The binder covered a compact patch on the target where two kinds of chemistry met: acidic side chains that could pair with positive charge, and a greasy stretch that could take flat, oily side chains. The target was an XRE family transcriptional regulator from Bacteria, a family whose members typically bind DNA through a helix-turn-helix fold. The binder was a nanobody, a single antibody domain that makes most of its contacts through three loops, CDR1 to CDR3.

Target sequence: MATFGEFLRSERDKKGLNQSDFGQEVGVIMTDLSKIENGRKKFPYSNFQKLAVFLNKDIEKLKNLYVADILVEEAHKYNCSDSVFSVAESQSKYLRNKNVKQGELEL
Starting nanobody: QVQLQESGGGLVQPGGSLRLSCAASGFTVSSYSMRWYRQAPGEEREFVAFIFRKGGITNYADSVKGRFTISRDNGKNTLYLQMNSLKPEDTAVYFCVALLPGATLSWGQGTQVTVSS

Co-folded model of the target and the binder:
Amino acid sequence: MATFGEFLRSERDKKGLNQSDFGQEVGVIMTDLSKIENGRKKFPYSNFQKLAVFLNKDIEKLKNLYVADILVEEAHKYNCSDSVFSVAESQSKYLRNKNVKQGELEL
Amino acid sequence: QVQLQESGGGLVQPGGSLRLSCAASGFTVSSYSMRWYRQAPGEEREFVAFIFRKGGITNYADSVKGRFTISRDNGKNTLYLQMNSLKPEDTAVYFCVALLPGATLSWGQGTQVTVSS
């Protein structure tokens, strides 16, 4: 599995595009795209729809890759073991089940 | 108003060839990246071919590489898909798509391709 920046570089290489042309399509200037691909800057979330359309990728899968970088960064910042991600998964499932029951009542 | 009209579909034997056309109006085909998609009955739309707005850069789904070629004719404002060595698995409705500013996709109506022995 690659970082989000590495994923973008791979998709750009598959299309045969340089950073300037790819950046124009997804709304990011060339120097910013270089930093994003190398993990030094975050891709602007406001441009996520442009990215998904241009890459012809499921926006939910792109969001998961994007947010995964952020989660790993936070976990490393606090020196968590990788078990933190199992805890997060359980918490997410708990909250989804709670919200589904509440949503059904709001009909 | 942007409009895309596909044509050139039909019934063809396995191993045969067809050339699909996509006539564009309301924009110049060389100004935007364009794609071909296809949809078989009961299936989701599937990417087929892409042409970047400049430089002649193209890419293809693995299932069609070496058999299909995407191209443009600037004089006719038309996008093409040359389909060679057709297989029954290529049977689908084929759609022309323009990637417009603002993450907007403009879709054609589709043209049916049937590959049957």
């Amino acid at each position: 599995m690659a970082t989000f920046g590495e994923f973008l570089r791979s998709e750009r290489d598959k299309k045969g595009l340089n950073q300037s042309d790819f950046g124009q399509e997804v709304g990011v200037i060339m120097t910013d795209l270089s930093k994003i691909e190398n993990g030094r800057k975050k891709f602007p979330y406001s441009n996520f729809q442009k990215l998904a359309v241009f890459l012809n990728k499921d926006i939910e899968k792109l969001k998961n890759l994007y947010v995964a970088d952020i989660l790993v960064e936070e976990a490393h910042k606090y020196n968590c073991s990788d078990s933190v991600f199992s805890v997060a998964e359980s918490q997410s499932k708990y909250l989804r089940n709670k919200n589904v029951k509440q949503g059904e009542l709001e009909l | 108003q942007v409009q895309l009209q596909e044509s050139g579909g039909g019934l063809v034997q396995p191993g045969g060839s067809l050339r699909l056309s996509c006539a564009a109006s309301g924009f110049t085909v060389s100004s935007y990246s364009m794609r071909w998609y296809r949809q078989a009955p009961g299936e989701e739309r599937e990417f087929v071919a892409f042409i970047f707005r400049k430089g002649g850069i193209t890419n293809y789904a693995d299932s069609v590489k070496g058999r299909f070629t995407i191209s443009r004719d600037n004089g006719k404002n038309t996008l093409y898909l040359q389909m060679n060595s057709l297989k029954p698995e290529d049977t689908a409705v084929y759609f022309c798509v323009a990637l417009l500013p603002g993450a907007t996709l403009s879709w054609g109506q589709g043209t049916q391709v049937t590959v049957s022995s």

All structures here, and every change in binding, were predictions from a model; nothing was measured. Numbering runs sequentially along each chain and does not follow an antibody scheme.

In the starting design, CDR2 did much of the work. The binder's F50 and F52 lay against the target's F54, R53 formed a salt bridge with the target's E25, and K54 formed one with D21. From CDR1, R35 hydrogen-bonded to the backbone of V53 and F54, though it also sat near K15, another positive charge. From CDR3, A103 touched Q49, K50 and V53. Mutations were then tried in turn, each on the template, meaning the best design so far.

The first mutant was F50M + A103V, in CDR2 and CDR3. By the model it was far less likely to bind than the template, which stayed in place. F50 had rested on the target's F54, and A103 on Q49, K50 and V53; the mutant could not be placed reliably, so its new contacts are unknown. Methionine is greasy but has no aromatic ring, which may have mattered beside F54. The pair does not show which mutation did the harm.

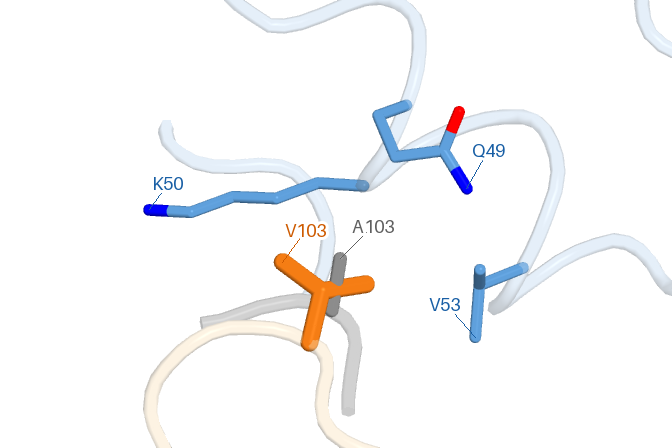
A103V in CDR3, with the new valine laid onto the earlier pose beside the target's Q49, K50 and V53 (old side chain gray, new one orange, target residues blue). These views use one predicted model apiece and draw its polar contacts as dashes; some don't hold up in repeat predictions, and the text doesn't count them.

Next came R35V + A103V. This mutant was less likely to bind, by the model, and the template was kept. R35 had hydrogen-bonded to the backbone of the target's V53 and F54 and had lain against N56. Valine is shorter and uncharged, so it could not replace that side-chain hydrogen bond, a probable part of the loss. A103V was present too, so the blame stays shared.

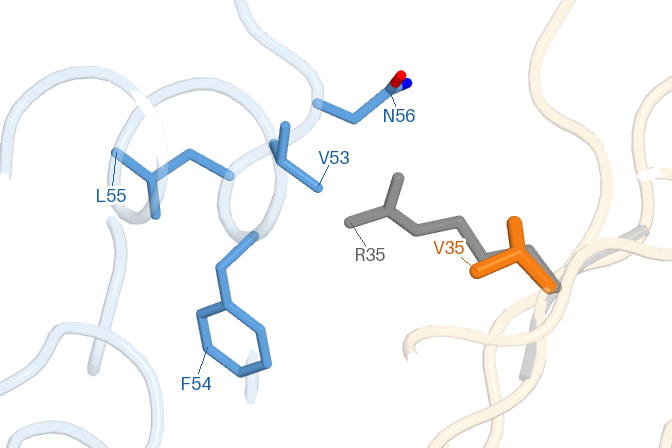
R35V in CDR1, laid onto the earlier pose near the target's V53, F54, L55 and N56.

Y32L + F52H paired a CDR1 mutation with one in CDR2. The model rated the mutant far less likely to bind, and the template did not change. Y32 had made no lasting contact with the target, whereas F52 had covered L17, D21, E25 and F54. Histidine is smaller and more polar than phenylalanine, and probably a poorer cover for L17 and F54. No dependable pose came back to test that idea.

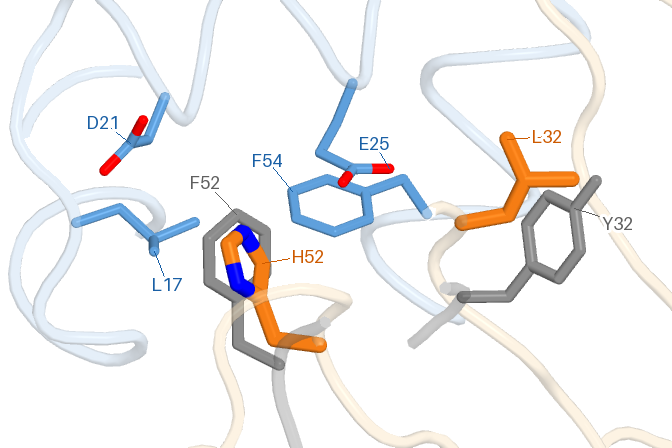
Y32L and F52H, shown with the target's L17, D21, E25 and F54.

F50Y + A103F put an aromatic residue at both positions. This mutant was more likely to bind, by the model, and became the template. Y50 lay on the target's V53 and F54 and hydrogen-bonded to E25. F103 reached Q24, G27, V28 and I29, while its backbone hydrogen-bonded to K50. The whole binder shifted: S33 gained a hydrogen bond to E25, and R35 gave up its backbone hydrogen bonds, moved away from K15 and rested on V53. The larger greasy surface at 103 probably helped, but the two mutations were not separated.

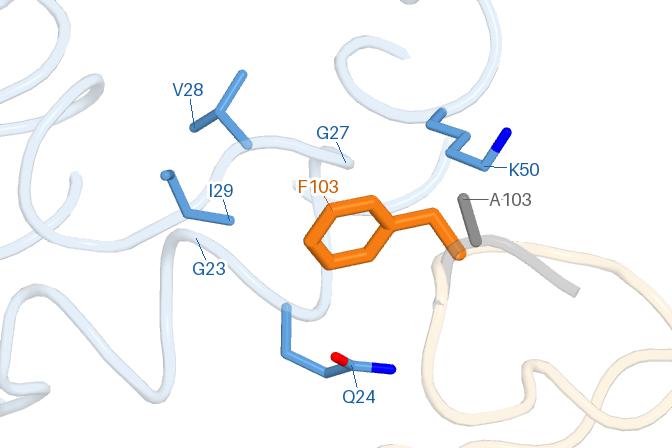
A103F in CDR3, with the old binder laid onto the new pose, near the target's G23, Q24, G27, V28, I29 and K50.

I57D + N59V changed two neighboring parts of CDR2. Far less likely to bind was the model's verdict, and the template was retained. I57 had lain against the target's K15 and F54; N59 had hydrogen-bonded to the backbone of V53 and F54 and touched N56. Aspartate might have attracted K15, but it is a poor match for greasy F54, and valine's side chain cannot hydrogen-bond. Either loss could have contributed.

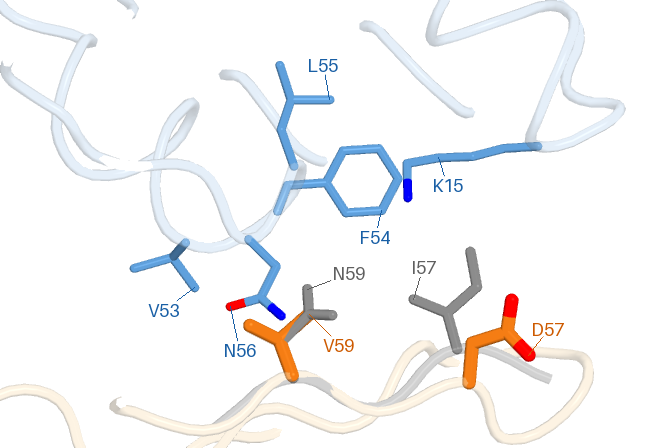
I57D and N59V, laid onto the earlier pose around the target's K15, V53, F54, L55 and N56.

In the mutant Y50Q + F52P, both aromatic rings at the center of CDR2 were replaced. It came out far less likely to bind, by the model, so the template stood. Y50 had covered the target's V53 and F54 and hydrogen-bonded to E25, and F52 had covered L17, E25 and F54. Neither glutamine nor proline is aromatic, which probably left this greasy area poorly covered. The separate effects remain unknown.

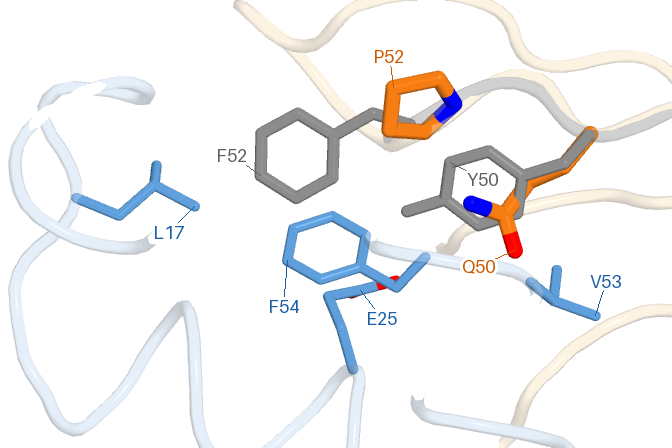
Y50Q and F52P, laid onto the earlier pose by the target's L17, E25, V53 and F54.

Y32L returned in another pair, Y32L + F52Y. The model found this mutant more likely to bind, and it became the template. L32, like Y32 before it, had no lasting contact with the target. Y52 kept its hold on L17 and E25 but no longer registered against F54, and K54 lost its packing against D21. The listed contacts therefore do not explain the gain. What they do show is that tyrosine kept an aromatic ring at position 52.

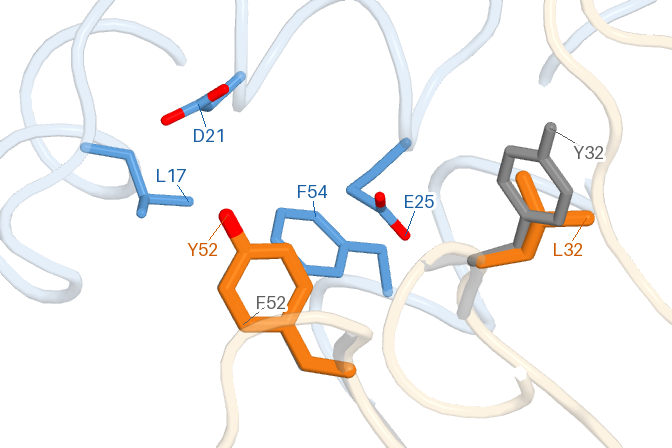
Y32L and F52Y, shown with the target's L17, D21, E25 and F54.

R35K + N59Q was a conservative pair: one positive residue for another, and one amide for another. Even so, the mutant was far less likely to bind, by the model, and was not carried forward. R35 had rested on the target's V53, while N59 had hydrogen-bonded to the backbone of V53 and F54 and touched N56. Glutamine is longer than asparagine and may not have fitted the same space. Which mutation weighed more is unknown.

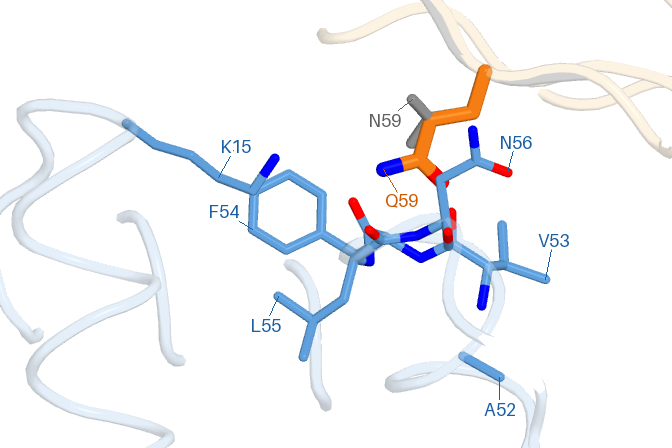
N59Q in CDR2, laid onto the earlier pose among the target's K15, A52, V53, F54, L55 and N56.

L100V + F103Q changed CDR3 twice. The mutant was judged far less likely to bind, and the template remained. Here the model did give a usable pose. Q103 kept its backbone hydrogen bond to K50 but lost the contacts with Q24, G27, V28 and I29. The backbone hydrogen bond from position 100 to Q24 also went, although R53 gained one to Q24. Polar glutamine was probably a weak substitute for phenylalanine's greasy ring, though L100V may have added to the damage.

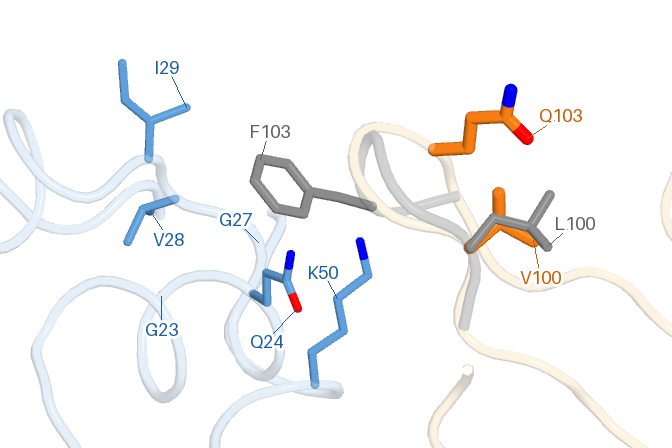
L100V and F103Q beside the target's G23, Q24, G27, V28, I29 and K50.

Y50F + L99I joined a CDR2 mutation to one in CDR3. By the model, binding became far less likely, and the template was left as it was. Y50 had hydrogen-bonded to E25 and covered V53 and F54; L99 had touched E25 and K50. Isoleucine is as greasy as leucine but branches differently, so its shape may have suited the site less well. Y50F also removed a hydroxyl, and this pair could not tell the two effects apart.

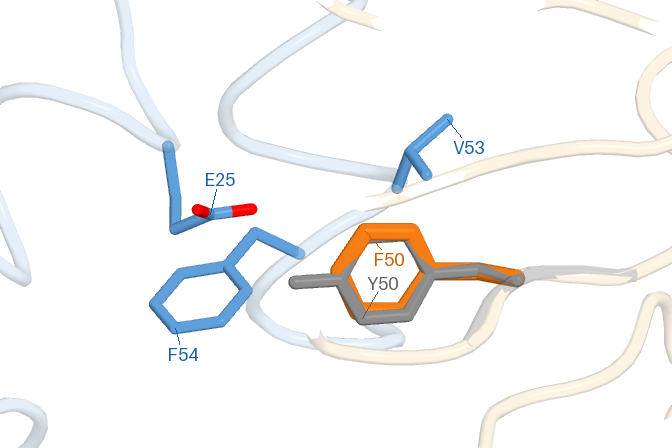
Y50F in CDR2, laid onto the earlier pose against the target's E25, V53 and F54.

With Y52M + N59L, CDR2 lost an aromatic ring and an amide. The outcome was again far less likely to bind, by the model, and the template held. Y52 had covered the target's L17 and E25, and N59 had hydrogen-bonded to the backbone of V53 and F54. Leucine's side chain cannot make that hydrogen bond, a likely cost, while methionine offers no ring. The pair leaves their shares unresolved.

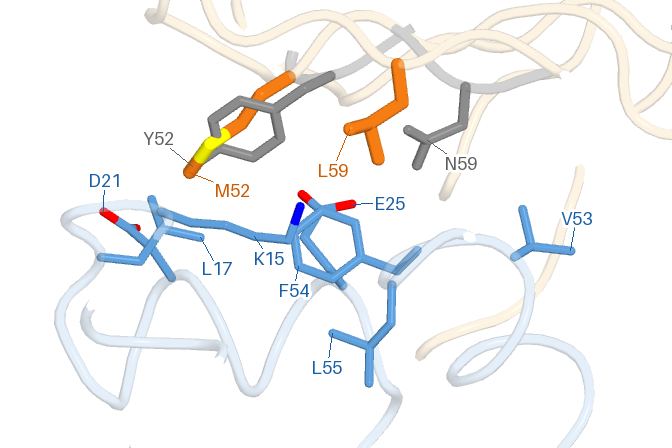
Y52M and N59L near the target's K15, L17, D21, E25, V53, F54 and L55.

F103S was made alone. The mutant was far less likely to bind, by the model, and the template was kept. F103 had spread over Q24, G27, V28 and I29, with a backbone hydrogen bond to K50. Serine is small and polar and could not cover that surface, which probably explains the drop. With no other mutation present, the predicted loss belonged to this position.

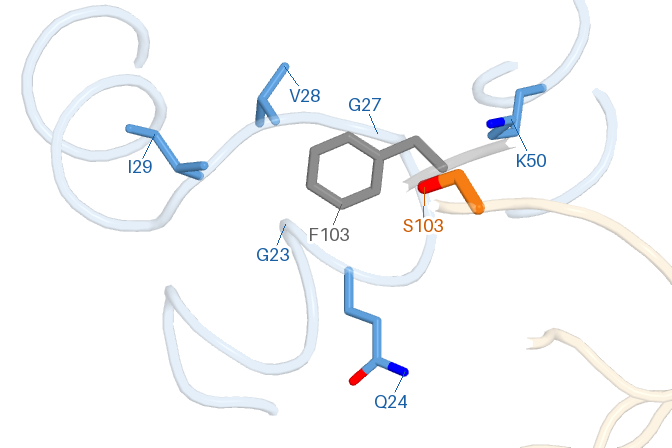
F103S in CDR3, facing the target's G23, Q24, G27, V28, I29 and K50.

S33Y + I57L altered CDR1 and CDR2 together. The model made the mutant far less likely to bind, so the template did not move. S33 had hydrogen-bonded to the target's E25, and I57 had lain against K15 and F54. Tyrosine still has a hydroxyl but is much larger than serine, so crowding is a plausible cause. Leucine keeps isoleucine's greasiness in a different shape; its own effect was not isolated.

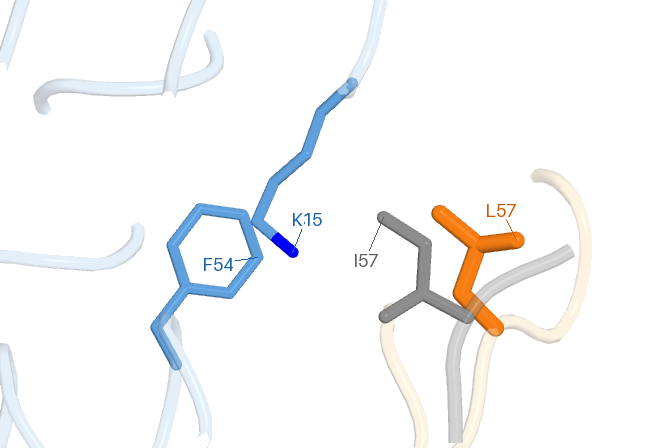
I57L in CDR2, laid onto the earlier pose beside the target's K15 and F54.

L100Y, another single mutation, sat in CDR3. It left the nanobody far less likely to bind, by the model, and the template was unchanged. The only contact listed for L100 was a backbone hydrogen bond to the target's Q24, which a change of side chain need not remove. The contacts alone therefore do not account for the result. Tyrosine's greater bulk may have disturbed the loop.

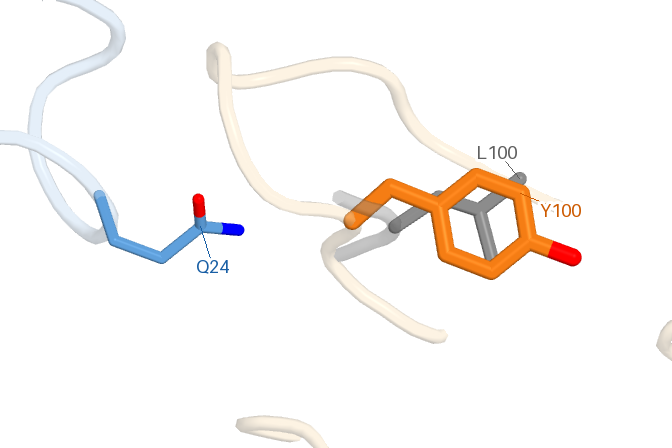
L100Y in CDR3, laid onto the earlier pose near the target's Q24.

Y50F was then tried by itself. This mutant was more likely to bind, by the model, and became the template. F50 still covered V53 and F54 but had no hydrogen bond to E25. A plain greasy ring may have suited those neighbors better than one with a hydroxyl. The result also clarified Y50F + L99I, made on the same template: as Y50F alone was favorable, the predicted harm there pointed to L99I.

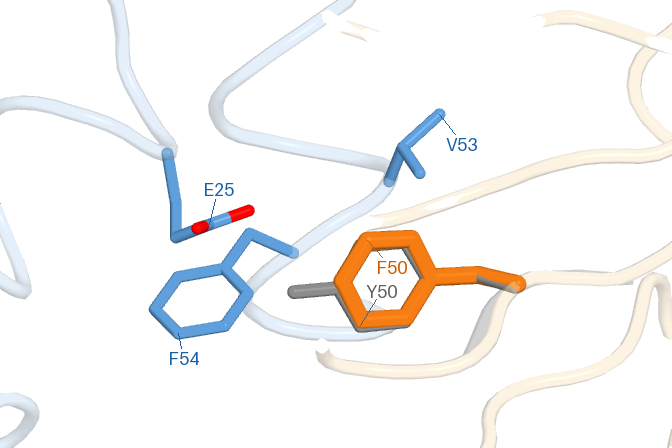
Y50F in CDR2 against the target's E25, V53 and F54.

S33D + R35E placed two negative charges in CDR1. The mutant was far less likely to bind, by the model, and the template stayed. S33 had hydrogen-bonded to E25, and R35 had rested on V53. Aspartate at 33 would bring a negative charge toward E25, also negative, so repulsion is a reasonable inference. R35E reversed a charge as well, and the two effects were not separated.

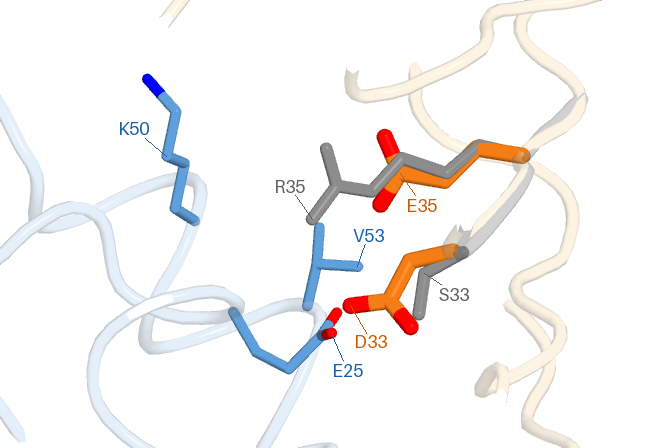
S33D and R35E, laid onto the earlier pose near the target's E25, K50 and V53.

The best design overall was the Y50F mutant. It differed from the start by Y32L, F52Y and A103F, with position 50 back to its original phenylalanine. The model rated it far more likely to bind than the starting design.

Final nanobody: QVQLQESGGGLVQPGGSLRLSCAASGFTVSSLSMRWYRQAPGEEREFVAFIYRKGGITNYADSVKGRFTISRDNGKNTLYLQMNSLKPEDTAVYFCVALLPGFTLSWGQGTQVTVSS

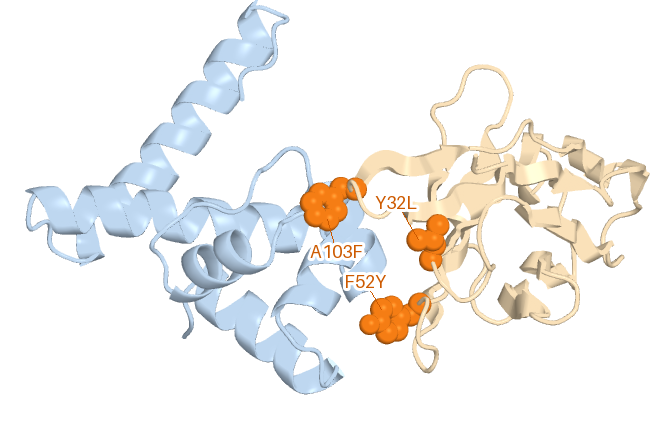
The whole final complex, with the target in pale blue, the binder in pale orange, and the side chains changed from the start, L32, Y52 and F103, as orange spheres.

For this target, the predictions favored a large aromatic residue at 103, over Q24, G27, V28 and I29. Serine there was costly by itself, and glutamine failed in a pair. They also favored aromatic rings at 50 and 52, covering V53 and F54 in one case and L17, E25 and F54 in the other. Phenylalanine was preferred at 50 in the later template, and tyrosine was accepted at 52 alongside Y32L. The non-aromatic replacements at both positions, and histidine at 52, all did badly, though always in pairs.

Around that core, the safest reading was to keep N59 for its hydrogen bonds to the backbone of V53 and F54, I57 against K15 and F54, small S33 beside E25, and R35 by V53. Every replacement tried at these four was unfavorable, but never alone, so the individual costs are uncertain. In CDR3, L99 looked worth keeping, and L100 should not become tyrosine. R53 and K54 were never mutated; their modelled salt bridges with acidic D21 and E25 suggest keeping positive charge there and avoiding added negative charge nearby.